# Antibody Fv design against an Actinomycetota PRC-barrel domain-containing protein

Target sequence: MTAVELLNRRVVLDGIELGRVVDVILDETGERPVGFDVLCGDGSHRFLPYAIALIGGEQVEVGSPFALLERDQLDFYRRHGRALRS

Starting Fv, heavy (HC) then light (LC) chain, each numbered sequentially: VH: QVQLVQSGAEVKKPGSSVKVSCKASGGSIRDLEISWVRQAPGQGLEWMGWISPKDGRTNYAQKFQGRVIITADESSNTAYMELNSLKSEDTAVYYCAKEGSYYDSSGNRIELGGFDIWGQGTMVTVSS VL: DIVLTQTPLSLPVSLGDQASISCRSSQSLLDFLGYNRLHWYLQKPGQSPKLLIYKASNRFSGVPDRFSGSGSGTDFTLKISRVEAEDLGVYFCSQDLPSSPITFGAGTKLELK

All structures and binding outcomes here are computed predictions, and none comes from an assay.

## The CDR loops around target Tyr77 and His80

Round 1 combined HC E111R, LC Y35F and LC D96F. HC Glu111 lay against target His80, LC Tyr35 hydrogen-bonded to target Glu28, and LC Asp96 grazed target Phe76. Together they were predicted to weaken binding sharply. No reliable pose emerged, so explanations are tentative: phenylalanine lacks tyrosine's hydroxyl, and arginine could have repelled target Arg79.

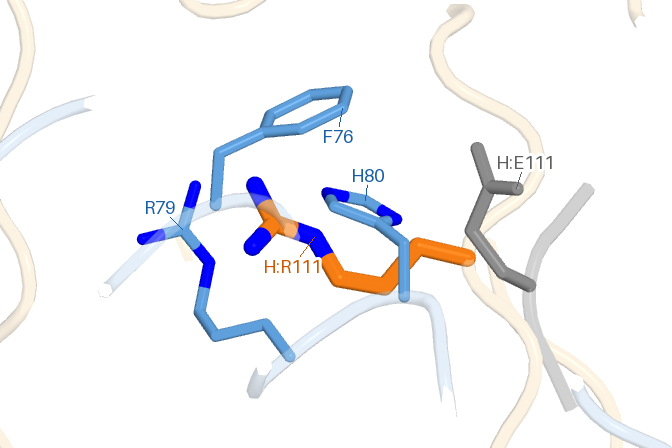
HC E111R overlaid on the earlier pose near target Phe76, Arg79 and His80, with the old side chain gray, the new orange and the target blue. Each close-up shows one of several predicted models, with close polar atoms joined by dashes; only those that persist from model to model count as bonds in the text.

Round 2 paired HC R57S with HC E111T. HC Arg57 formed salt bridges with target Asp72 and Asp75, while HC Glu111 touched target His80. The predicted effect was strongly negative. With the binder's placement uncertain, neither edit could be blamed alone.

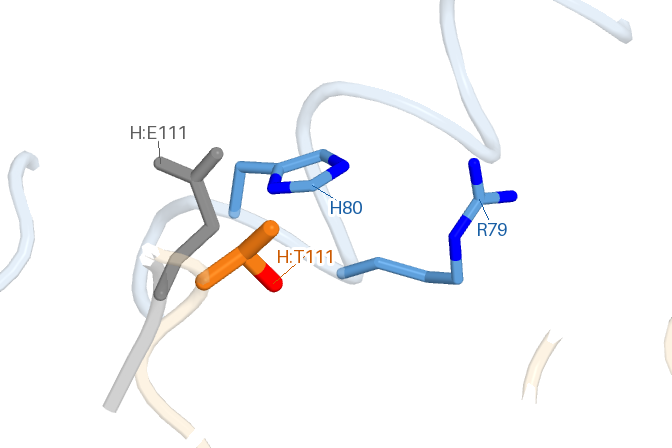
HC E111T overlaid near target Arg79 and His80.

Round 3 made LC F32M, L33I and P98A. All three old residues touched target Tyr77. LC Phe32 also reached target Pro49, LC Leu33 target Asp27, Val34 and His80, and LC Pro98 target Phe76. The set was predicted to be very damaging, and gave no dependable pose. Removing rings and moving a side-chain branch may have spoiled the fit around target Tyr77.

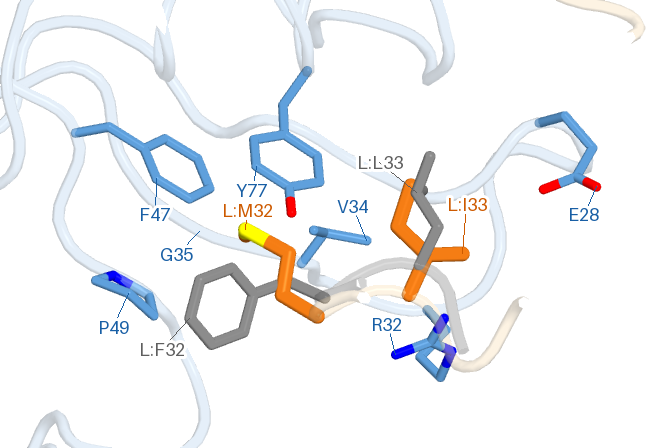
LC F32M and L33I overlaid near target Val34, Pro49 and Tyr77.

Round 4 tried HC E99D and N108Q with LC Y35R and S99G. HC Glu99 hydrogen-bonded to target His80, and LC Tyr35 to target Glu28. HC Asn108 had no steady partner, and LC Ser99 brushed target Gln73. Predicted binding weakened greatly, leaving the pose unresolved. The shorter aspartate may have fallen short of the histidine.

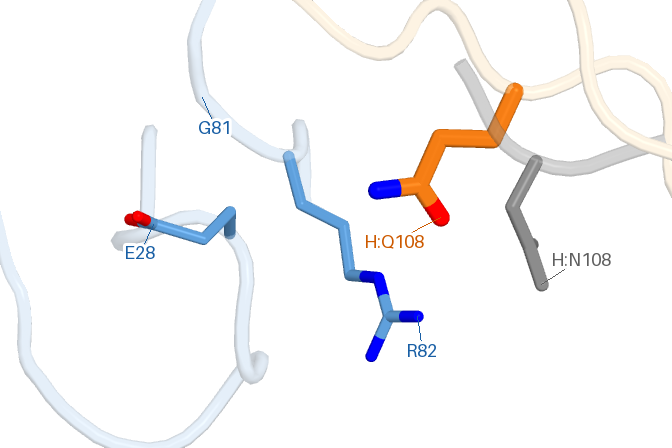
HC N108Q overlaid near target Glu28, Gly81 and Arg82.

Round 5 introduced HC R109G with LC D31T, F32Y and Y35M. HC Arg109 sat near the like-charged target Arg79, LC Asp31 and Phe32 rested on target Tyr77, and LC Tyr35 held target Glu28. This was predicted to be highly damaging. No trustworthy complex was modelled, but any relief of repulsion was evidently insufficient, perhaps because methionine could not replace tyrosine's hydrogen bond.

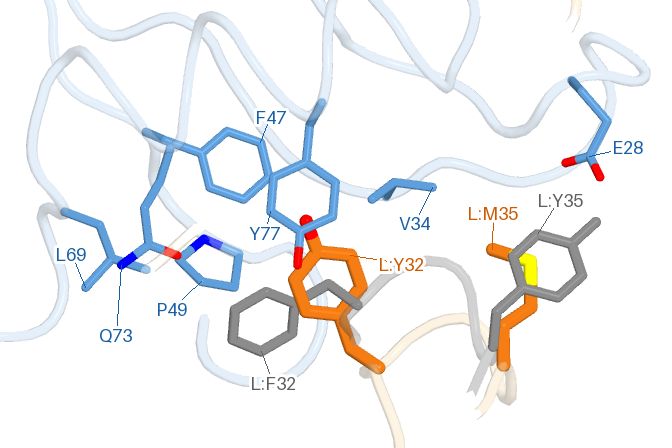
LC F32Y and Y35M overlaid near target Glu28, Pro49 and Tyr77.

Round 6 joined HC E99S to LC D96W, replacing the hydrogen-bond partner of target His80 and a residue at the edge of target Phe76. The predicted effect was heavily negative, with no clear pose. Serine may have been too short, or tryptophan too bulky.

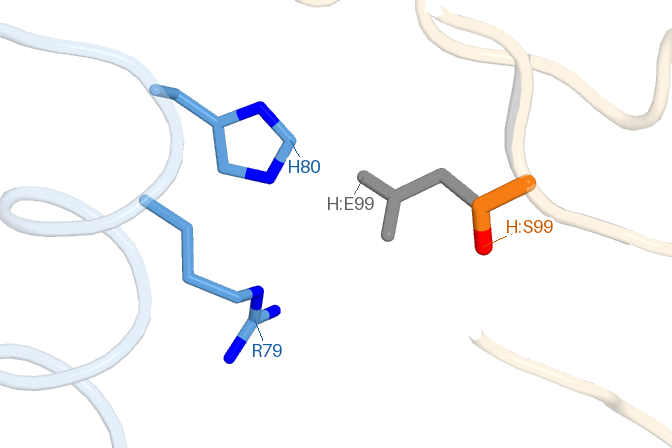
HC E99S overlaid near target Arg79 and His80.

Round 7 tested LC L33R and S99Q. LC Leu33 nestled among target Asp27, Val34, Tyr77 and His80, whereas LC Ser99 only skimmed target Gln73. The pair was predicted to weaken binding severely. No convincing pose resulted, though burying a charge in that partly hydrophobic pocket was a plausible cost.

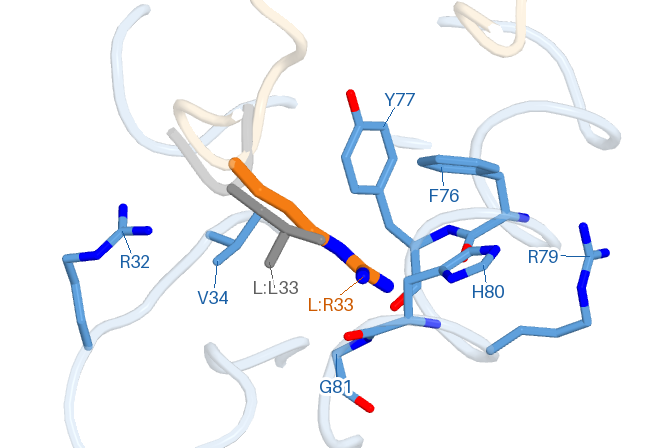
LC L33R overlaid near target Val34, Tyr77 and His80.

Round 8 brought together HC D55Y, HC E111T and LC L33F. HC Asp55 had no stable contact, HC Glu111 touched target His80, and LC Leu33 occupied the pocket beside target Val34. These edits were predicted to strengthen binding, and replaced the starting Fv as the best design so far.

HC Tyr55 now lay against target Arg79, a favorable setting for an aromatic ring, and HC Thr111 added a hydrogen bond to target His80. LC Phe33 kept leucine's contacts, including a backbone hydrogen bond to target Arg32, and also reached target Gly81. Fuller packing probably helped, but the credit could not be divided. E111T had also appeared in round 2, so its company mattered.

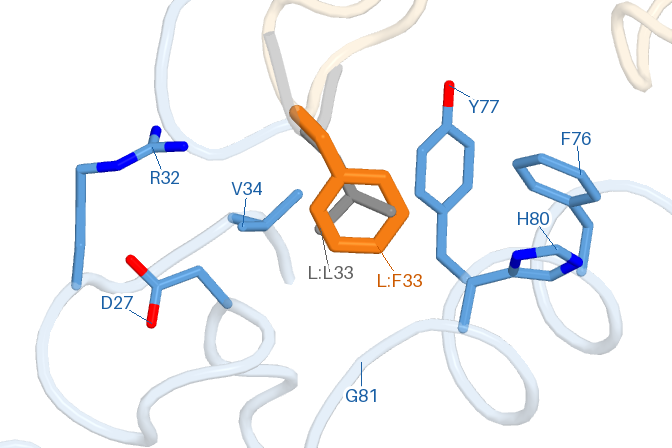
LC L33F among target Asp27, Val34, Tyr77, His80 and Gly81.

## CDR-H2 and the interface rim

Round 9 added HC T58E and G114A, at positions without steady target contacts. The pair was predicted to be very damaging relative to the round 8 design. The pose became uncertain, and direct contacts offered no explanation.

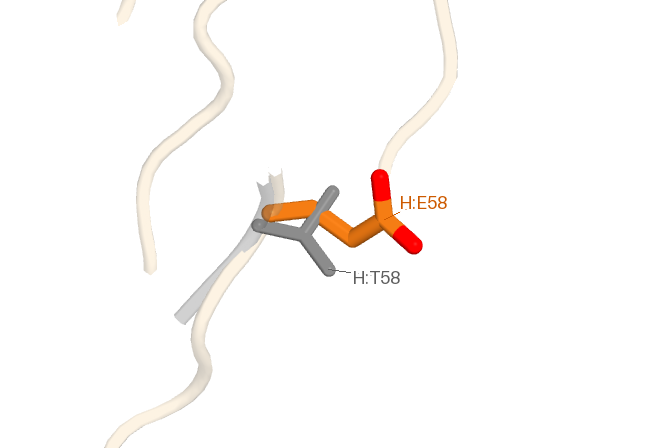
HC T58E overlaid on the earlier pose, with no target residue close enough to draw.

Round 10 made LC D31S and S99N, where the aspartate leaned on target Tyr77 and the serine grazed target Gln73. Predicted binding fell steeply, without a credible pose. LC Asp31 may have helped shape CDR-L1, although its role was not isolated.

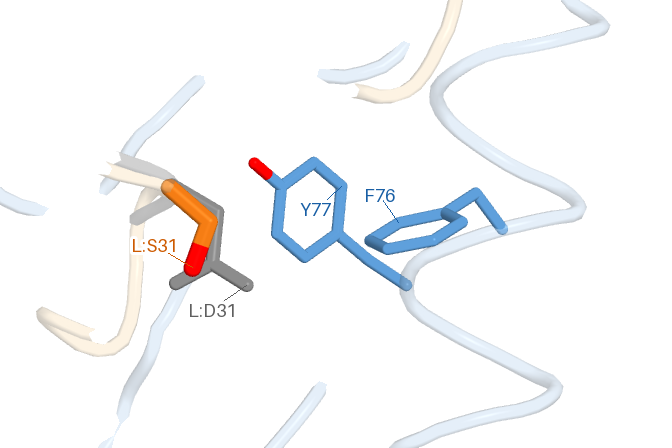
LC D31S overlaid near target Phe76 and Tyr77.

Round 11 combined HC R57S, T58E and G114A with LC N36H. Only HC Arg57 had steady contacts, bridging to target Asp72 and Asp75 while sitting near the like-charged target Arg71. The predicted effect was strongly positive, making this the best design so far.

HC Ser57 just brushed target Asp75, and the other new residues made no lasting contact. Elsewhere, HC Glu99 settled against target His80 and HC Asn108 against target Thr29, while HC Thr111 lost its hydrogen bond. Adding R57S and N36H had reversed the result of round 9. Relief of repulsion from target Arg71 may have contributed, but R57S had fared badly in round 2's combination, and the contacts did not fully explain the gain.

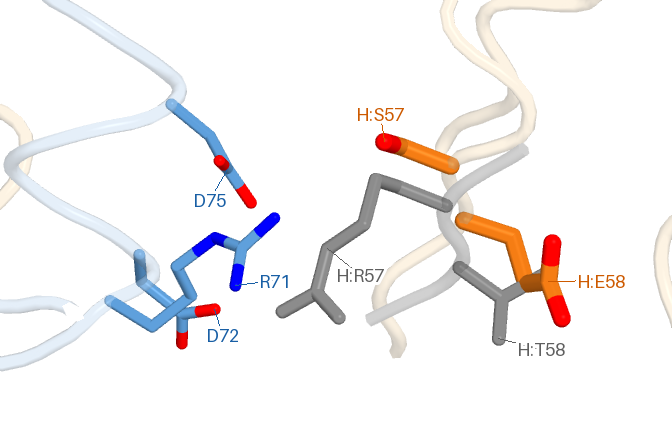
HC R57S and T58E near target Arg71, Asp72 and Asp75.

Round 12 tried HC S57L and LC R37H. The serine lightly met target Asp75, and the arginine lay against target Phe76. The edits were predicted to weaken binding markedly, and no firm pose was found. Leucine may have suited the charged patch poorly, or histidine lacked arginine's reach.

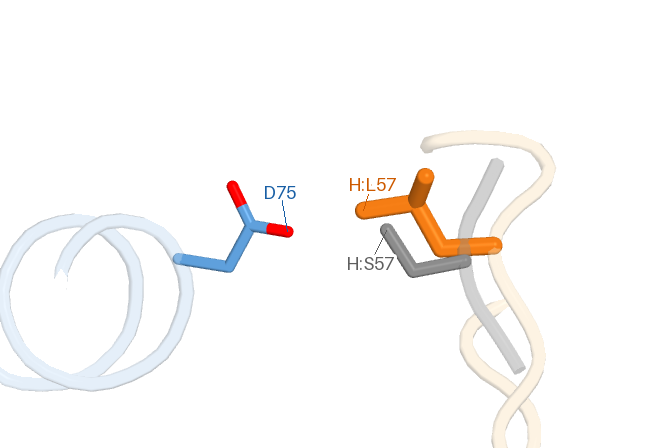
HC S57L overlaid near target Asp75.

## CDR-L1 and CDR-H3 around target Glu28

Round 13 made HC R109H with LC F32W, F33M and Y35R. HC Arg109 skimmed target Glu28 and Arg79, both LC phenylalanines touched target Tyr77, and LC Tyr35 hydrogen-bonded to target Glu28. The predicted effect was severely negative, with no reliable placement. Reshaping three aromatic residues at once may have disrupted the fit of CDR-L1.

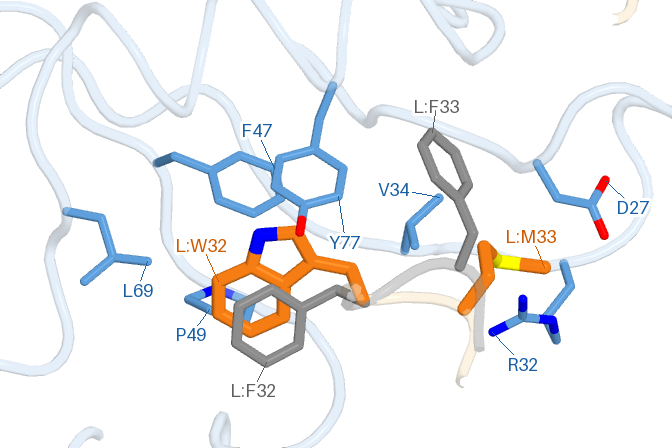
LC F32W and F33M overlaid near target Val34, Pro49 and Tyr77.

Round 14 paired HC I110M with LC F32Y. HC Ile110 touched target Glu28, while LC Phe32 lay against target Pro49 and Tyr77, with a backbone hydrogen bond to the latter. The pair was predicted to be advantageous and became the best design so far.

Both new residues kept those contacts, and HC Glu33 regained a salt bridge to target Arg79 seen in the starting design. Tyrosine preserved the ring, and flexible methionine may have allowed a slightly different seating. Since F32Y fitted here, round 5's loss may have come from its companions or the older background.

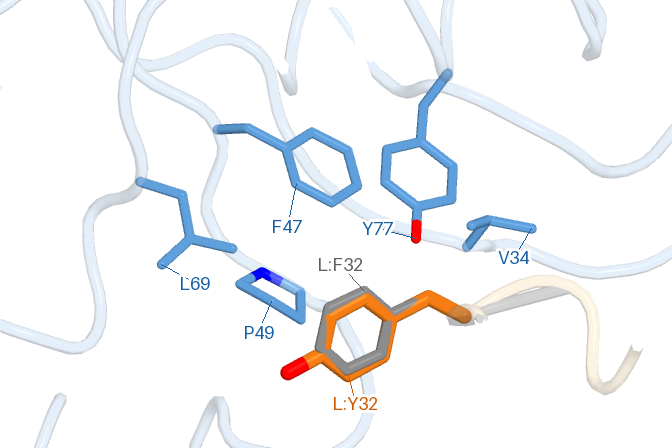
LC F32Y near target Phe47, Pro49 and Tyr77.

Round 15 changed HC Y55V, N59R, N108F and M110L. HC Tyr55 rested on target Arg79, and HC Met110 on target Glu28. HC Asn59 hydrogen-bonded to target Asp72, and HC Asn108 to target Arg82 while touching target Thr29. The set was predicted to weaken binding greatly.

HC Val55 lost contact, HC Arg59 formed a salt bridge to target Asp72, HC Phe108 merely lay against target Arg82, and HC Leu110 still met target Glu28. Target Arg79 switched its salt bridge from HC Glu33 to HC Glu99, and HC Thr111 traded packing against target His80 for a hydrogen bond. The new polar contacts apparently could not offset the losses.

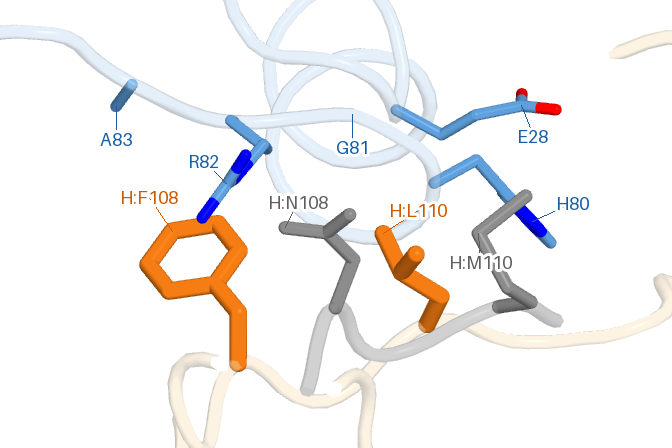
HC N108F and M110L near target Glu28 and Arg82, with the old binder overlaid on the new pose.

Round 16 tested HC N59T and R109E with LC Y32L and F33N. HC Asn59 hydrogen-bonded to target Asp72, HC Arg109 grazed target Glu28 and Arg79, and both LC rings touched target Tyr77. This was predicted to be very damaging. The pose was indeterminate, but losing both rings was a likely contributor.

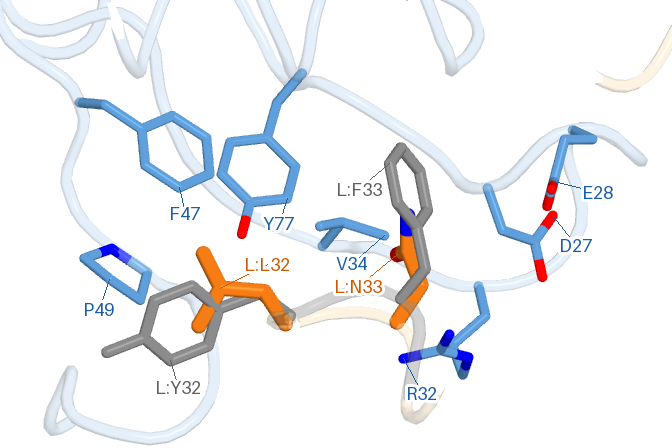
LC F33N and Y32L overlaid near target Val34, Pro49 and Tyr77.

## The complete interface

The round 14 design was best overall, with a confidently modelled interface and far stronger predicted binding than the start. It carried HC D55Y, R57S, T58E, I110M, E111T and G114A, plus LC F32Y, L33F and N36H.

Final sequence: VH: QVQLVQSGAEVKKPGSSVKVSCKASGGSIRDLEISWVRQAPGQGLEWMGWISPKYGSENYAQKFQGRVIITADESSNTAYMELNSLKSEDTAVYYCAKEGSYYDSSGNRMTLGAFDIWGQGTMVTVSS VL: DIVLTQTPLSLPVSLGDQASISCRSSQSLLDYFGYHRLHWYLQKPGQSPKLLIYKASNRFSGVPDRFSGSGSGTDFTLKISRVEAEDLGVYFCSQDLPSSPITFGAGTKLELK

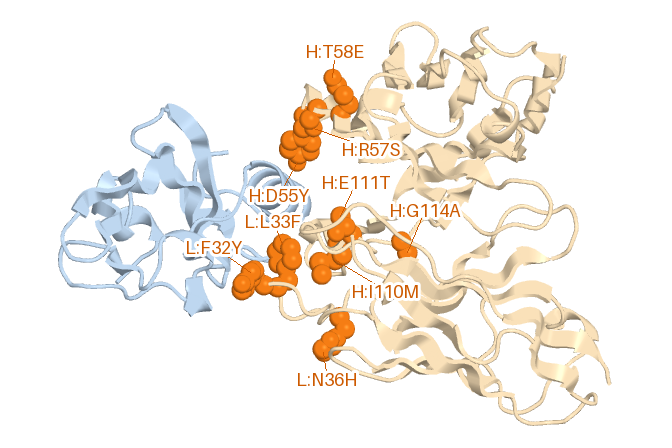
The final complex, with the target pale blue, the binder pale orange and changed side chains as orange spheres.

The predictions favor an aromatic CDR-L1: Tyr32 against target Pro49 and Tyr77, Phe33 in the pocket by target Val34, and Tyr35 hydrogen-bonding to target Glu28. LC Asp31, Arg37 and Pro98 complete the cover over target Phe76 and Tyr77.

On the HC, they favor acidic Glu33 with aromatic Trp50 and Tyr55 around target Arg79, and Glu99 with a compact Thr111 at target His80. Asn59 and Asn108 supply hydrogen bonds to target Asp72 and Arg82, flexible Met110 meets target Glu28, and a small serine can suit position 57.

They disfavor combinations that strip the CDR-L1 rings, put polar side chains at LC position 33, shorten HC Glu99 or replace LC Tyr35. Extra salt bridges did not guarantee better predicted binding. Because no edit was tested alone, and several changed fortunes with their partners, these preferences are best applied as combinations.